The target was the immunoglobulin V-set domain-containing protein of Sparus aurata.

Target sequence: LTALIHELFLPLGVGCEELSPDKNEESSLEDSTVTLSYTYSKQADSNDHFFWYQQYPGKPPEFLLYISGLNVTRPAESLKSDTKFSTKLSEEKRGVILQISSAAVTDSVVYYCAVSDFNSHDTENQIR

Starting nanobody, numbered sequentially along the chain: EVQLVESGGGLVQAGGSLRLSCVASGITGELVNMAWYRQPPGNERDWVATILFEDTKYADSVKGRFTVSRDNAKNTLYLQMNSLEPEDTATYYCWDELLKIWGQGTLVTVSS

Predicted complex (target, then binder):
Amino acid sequence: LTALIHELFLPLGVGCEELSPDKNEESSLEDSTVTLSYTYSKQADSNDHFFWYQQYPGKPPEFLLYISGLNVTRPAESLKSDTKFSTKLSEEKRGVILQISSAAVTDSVVYYCAVSDFNSHDTENQIR
Amino acid sequence: EVQLVESGGGLVQAGGSLRLSCVASGITGELVNMAWYRQPPGNERDWVATILFEDTKYADSVKGRFTVSRDNAKNTLYLQMNSLEPEDTATYYCWDELLKIWGQGTLVTVSS
Repeated sequence: LTALIHELFLPLGVGCEELSPDKNEESSLEDSTVTLSYTYSKQADSNDHFFWYQQYPGKPPEFLLYISGLNVTRPAESLKSDTKFSTKLSEEKRGVILQISSAAVTDSVVYYCAVSDFNSHDTENQIR
Repeated sequence: EVQLVESGGGLVQAGGSLRLSCVASGITGELVNMAWYRQPPGNERDWVATILFEDTKYADSVKGRFTVSRDNAKNTLYLQMNSLEPEDTATYYCWDELLKIWGQGTLVTVSS
């Protein structure tokens, strides 16, 4: 019995001044767990809110997962019972991590992480 | 292509009410982190209200009078504006914090 193994590539989207992808893309074998990460410019705290998106070619980005600077997570409604995607902060709270289990060809799309500060007027006043 | 389109603006007398809508098109999935801003004539754009999931925040000048809400089934963000004052006169914009896009704006004029 011959197993067919495909190498998959998962690009990470361009970051912002405060949040940068650790690599431009990750590689993985089919059926493995893939770890994608961004690095935050500071140690995350209660004012920080991170959002993972997935974007298929020619389609708008779609929200996947939320994680706060306090490590509280919430999946998109469509993924409430889904265990394929999970997210966590690194031990020092400078890394924002997405894990994709059982990687498939359909997962070879672009992933973004975004950050916002819900509790600060100064941050919101600088949004353009 | 993702677009935000505001509607519901118009001329209203002081003390009156208006409900603004912001319809998001080209979006798959839910509206998560959205805001309303306003730009009075000749002035800078000011923050009005934000909604993140079920949590809301308001500028002090509108607390108790304005309510932000959304209907994800319709991909629509709302701003209910009550007890309007002439100082509320502005072009109102909706903002998607996650996609970093603005709507086109809807003008609200409050007359005395």

All structures and binding outcomes here came from computation, not experiment.

## T to N at position 28

The first variant changed T to N at position 28 in the binder's CDR1, where threonine grazed target P60 and E62. It was predicted to bind about as well as the parent sequence, which was kept. N28 brushed target K59 and E62, so one small polar side chain had replaced another in a seemingly marginal contact.

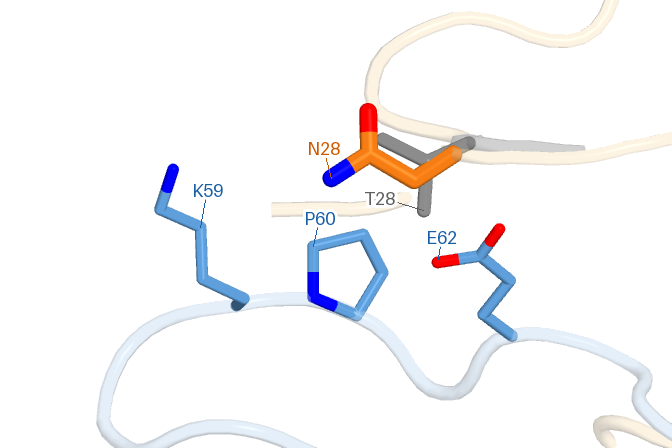
T to N at position 28 beside target K59, P60 and E62, with the old side chain gray, the new one orange and target residues blue. Here and below, any dashes link polar atoms that lie close in one sampled model; the text follows the consensus of the predictions, so the two can differ.

## I to V at position 27

This CDR1 substitution shortened an isoleucine that had no consistent contact with the target. Predicted binding was on par with the parent sequence, and I27 stayed. Valine made no consistent contact either, which probably explains the tolerance. Elsewhere, binder E44 came near the like-charged target E124 without an evident net cost.

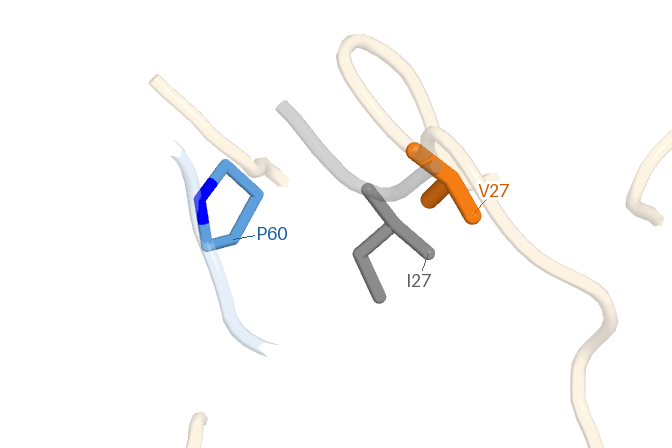
I to V at position 27, with target P60.

## E to D at position 54

Binder E54, in CDR2, formed a salt bridge with target R74. With aspartate there, modelled binding was practically indistinguishable from that of the parent sequence, so glutamate remained. The shorter acid only just reached R74, suggesting that the full salt bridge added little.

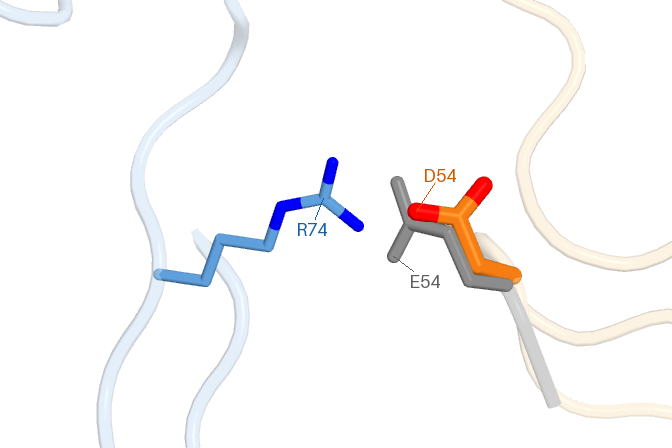
E to D at position 54, with target R74.

## V to P at position 32

Binder V32, in CDR1, lay against the rings of target F51 and F63. The proline variant was a stronger predicted binder and became the parent sequence. P32 touched the same residues, so new partners did not explain the gain. Proline restricts the backbone, and it may have steadied the loop while offering a compact nonpolar surface to the rings.

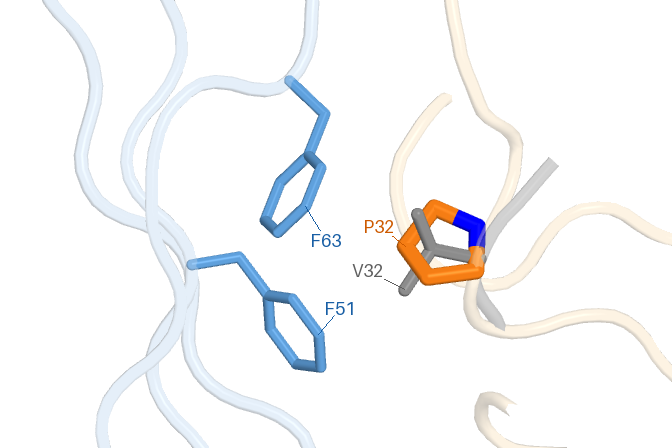
V to P at position 32, with target F51 and F63.

## L to F at position 52

Binder L52, in CDR2, nestled among target H49, F51 and F118. With phenylalanine, the computed strength of binding fell sharply, and leucine was retained. F52 kept those partners and reached target Y66, but binder D55 lost its packing with target F118, as did binder K57 with target N119. The rigid ring was probably too bulky and disturbed the rest of the loop.

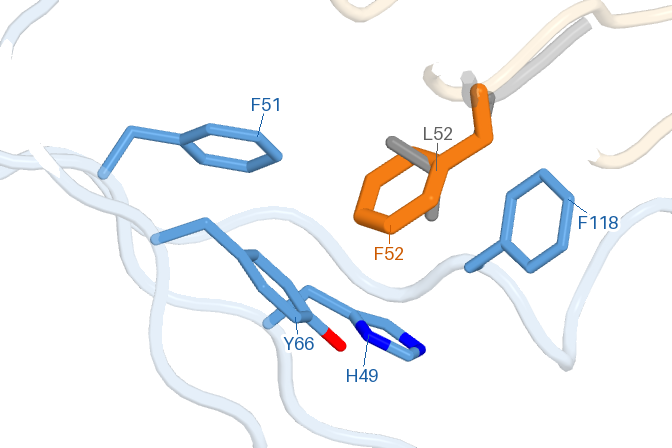
L to F at position 52, with target H49, F51, Y66 and F118.

## P to L at position 32

This variant put leucine in place of the proline resting on target F51 and F63. The substitution appeared highly detrimental to predicted binding and was dropped. L32 still met both rings, while binder K57 came away from target N119. Since valine had also done better here, the site seemed to prefer compact residues, though the contacts alone did not explain so large a loss.

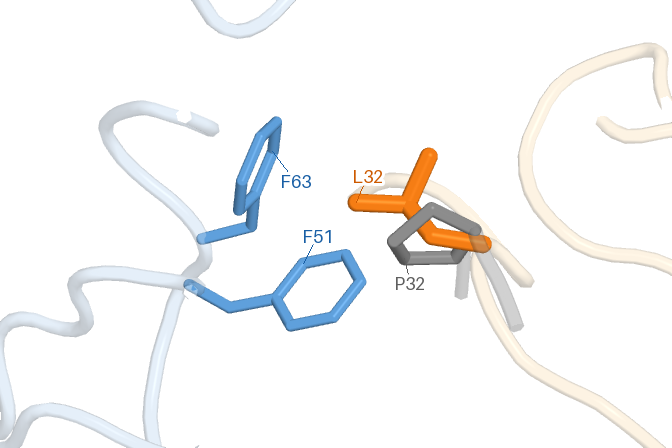
P to L at position 32, with target F51 and F63.

## E to V at position 30 and E to Y at position 54

Binder E30 leaned on target F63 and hydrogen-bonded to the backbone of target E77, while binder E54 paired with target R74. The variant replacing both was predicted to bind far less tightly than the parent sequence and was set aside. It could not be placed reliably on the target. Valine has no side-chain hydrogen-bonding group, and tyrosine is bulky and uncharged, so either substitution could have contributed.

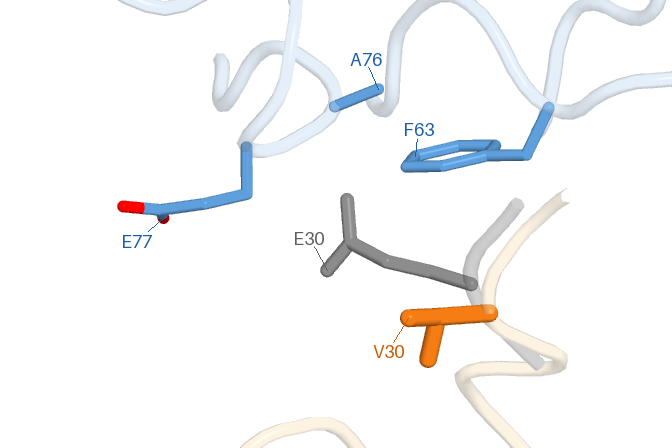
E to V at position 30, with target F63, A76 and E77.

## E to D at position 97

Binder E97, in CDR3, made no lasting contact with the target. Binding of the aspartate variant was assessed as level with the parent sequence in the model, and the substitution was not adopted. D97 did gain a hydrogen bond to target S116. Such a bond may do little more than repay the cost of taking water away from both groups.

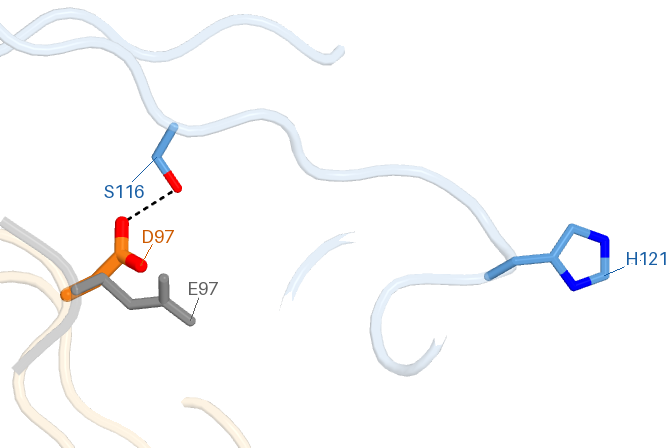
E to D at position 97, with target S116 and H121.

## E to K at position 30

This substitution reversed the charge of the binder glutamate that touched target F63 and bonded to the backbone of target E77. Modelled binding came out much looser, so the parent sequence stood. K30 formed a salt bridge with E77 but gave up both original contacts. Those were apparently worth more than the charge pair, and lysine cannot accept a hydrogen bond as glutamate can.

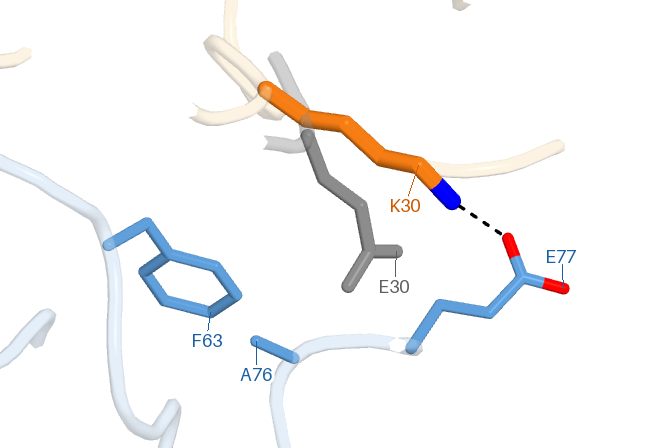
E to K at position 30, with target F63, A76 and E77.

## L to Q at position 52

Here glutamine replaced the binder leucine lying among target H49, F51 and F118. The variant was a comparable predicted binder to the parent sequence, which kept L52. Q52 preserved that packing and added a hydrogen bond to H49, and binder W47 picked up target Q126. Taken with the phenylalanine result, this suggested that size and flexibility mattered more here than strict hydrophobicity.

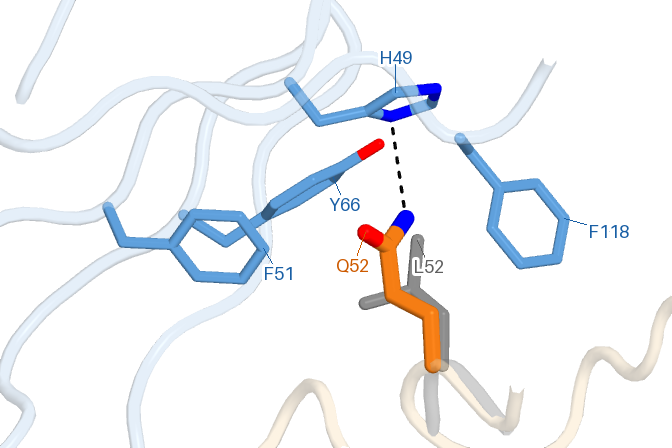
L to Q at position 52, with target H49, F51, Y66 and F118.

## L to F at position 98

Binder L98, in CDR3, sat against target F51 and Y53. With phenylalanine, the predicted strength of binding held steady, and the parent sequence was unchanged. F98 kept Y53 and reached target P61, Y112 and A114, but it left F51, and binder L99 lost target P61. The larger ring seemed to trade old contacts for new ones of similar value.

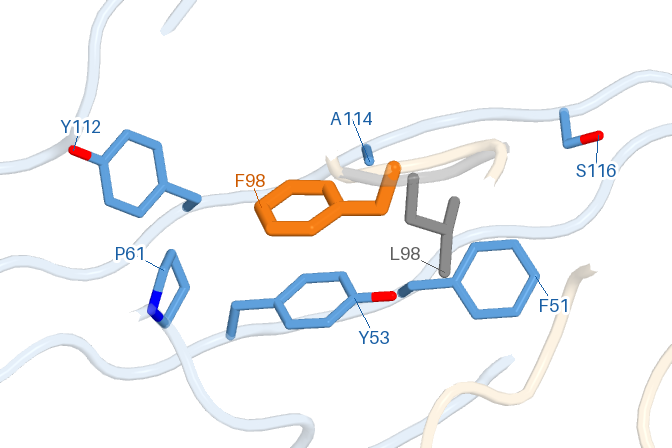
L to F at position 98, with target F51, Y53, P61, Y112, A114 and S116.

## L to I at position 98

The same leucine, in contact with target F51 and Y53, was next changed to its isomer. The substitution appeared beneficial to predicted binding and entered the parent sequence alongside P32. I98 held both rings and also touched target S116, although binder K57 lost its packing with target N119. Branching nearer the backbone may have fitted this surface more closely.

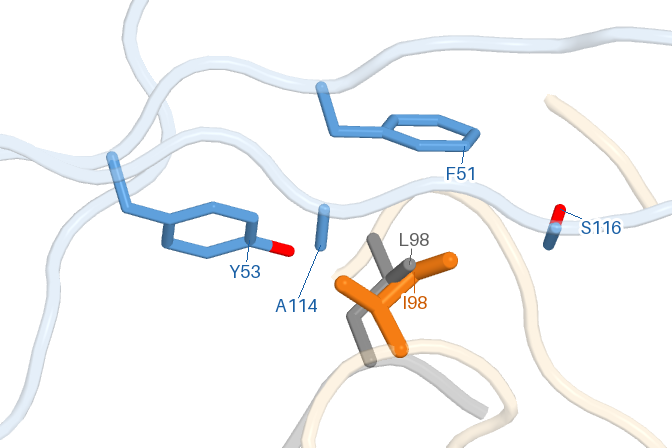
L to I at position 98, with target F51, Y53, A114 and S116.

## D to A at position 55

Binder D55, in CDR2, rested against target F118. The alanine variant was expected to bind about as well as the parent sequence and was not carried forward. A55 still touched F118, so that contact apparently needed no carboxylate. A salt bridge between binder K57 and target D122 disappeared with little net effect.

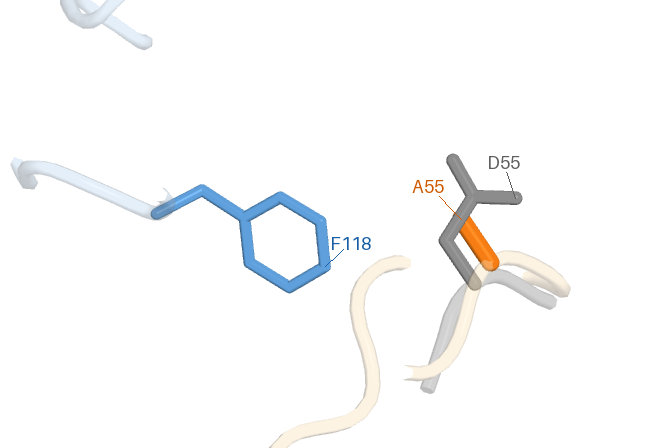
D to A at position 55, with target F118.

## G to S at position 26 and N to Q at position 33

In CDR1, binder G26 skimmed target P60, and binder N33 hydrogen-bonded to target S116. The variant with both substitutions had stronger computed binding and became the parent sequence. S26 and Q33 made the same contacts as their predecessors, and binder K57 lost its salt bridge with target D122, so the contacts did not account for the gain. Serine may have stiffened the loop, or the longer amide may have reached S116 more comfortably, but neither was tested alone.

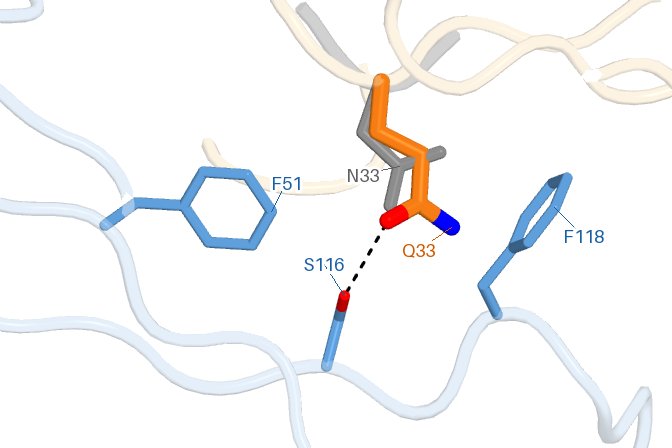
N to Q at position 33, with target F51, S116 and F118.

## P to L at position 32 and I to N at position 98

Binder P32 contacted target F51 and F63, and binder I98 contacted target F51 and Y53. Replacing both gave far looser predicted binding, and neither substitution was kept. The binder shifted on the target. L32 still met its rings, but N98 held only F51, binder F53 left target F63, and binder L99 left target Y53 and P61. A polar amide plausibly suited this aromatic patch poorly, but L32 had already been very costly alone, so the share due to N98 was unknown.

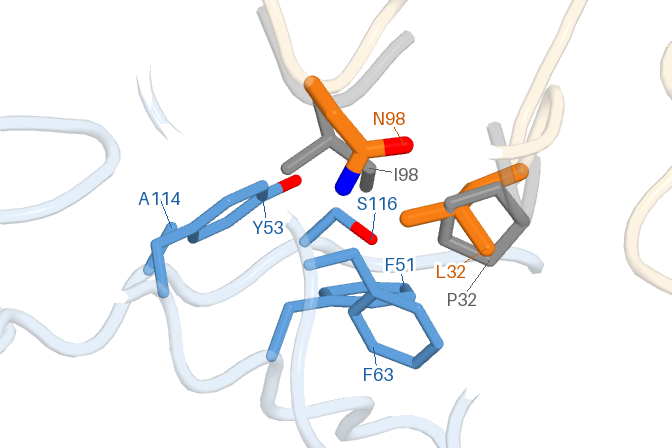
P to L at position 32 and I to N at position 98, with target F51, Y53, F63, A114 and S116.

## P to N at position 32 and L to D at position 52

These substitutions removed the proline against target F51 and F63 and the leucine among target H49, F51 and F118. The variant was a much weaker predicted binder than the parent sequence and was discarded. No dependable binding arrangement emerged. Burying an amide and a charged carboxylate against aromatic rings was probably costly, though their effects could not be separated.

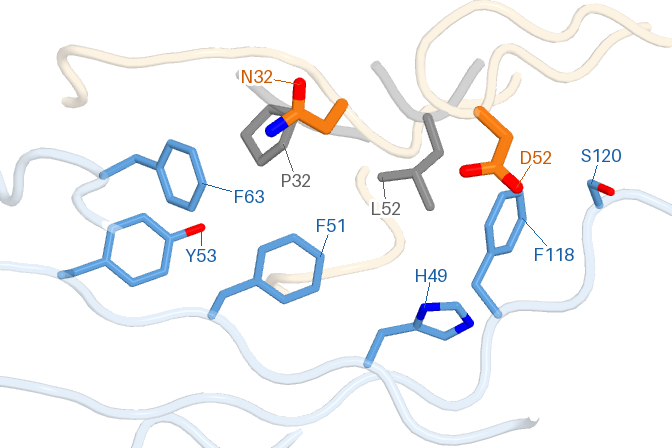
P to N at position 32 and L to D at position 52, with target H49, F51, Y53, F63, F118 and S120.

## The resulting design and the target's preferences

The best design carried S26, P32, Q33 and I98. It was predicted to bind far better than the starting nanobody, with a confidently modelled interface.

Final sequence: EVQLVESGGGLVQAGGSLRLSCVASSITGELPQMAWYRQPPGNERDWVATILFEDTKYADSVKGRFTVSRDNAKNTLYLQMNSLEPEDTATYYCWDEILKIWGQGTLVTVSS

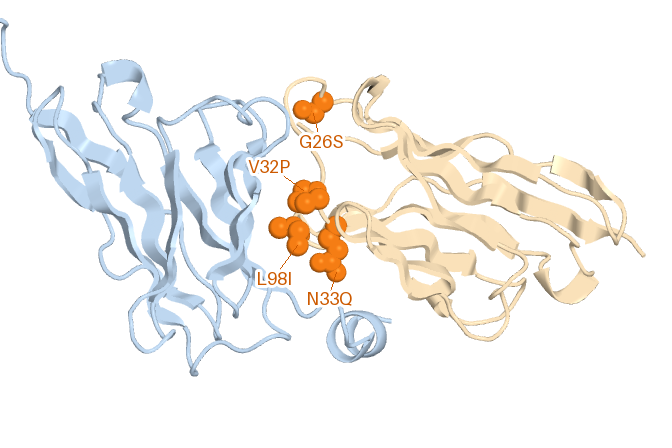
The whole final complex, with the target pale blue, the binder pale orange and side chains that differ from the start as orange spheres.

The predictions favored well-fitted side chains on the aromatic surface formed by target F51, Y53, F63 and F118. On the binder, that meant compact proline at position 32, isoleucine at 98, and a medium-sized, uncharged residue at 52, either leucine or glutamine. They also favored glutamate at 30, bonded to the target E77 backbone, and the pairing of S26 with Q33, whose amide bonded to target S116. Binder F53, against target F63, Y66 and R74, was part of the interface but was never varied, nor were V2, W47, T50, K57 and L99.

Binder positions 27, 28, 54, 55 and 97 tolerated the modest substitutions tried. The predictions argued against extra bulk at 32 or 52, lysine at 30, replacing E30 and E54 together with valine and tyrosine, and the paired substitutions that brought polar residues onto the aromatic surface. An added hydrogen bond or salt bridge was not enough by itself to improve predicted binding.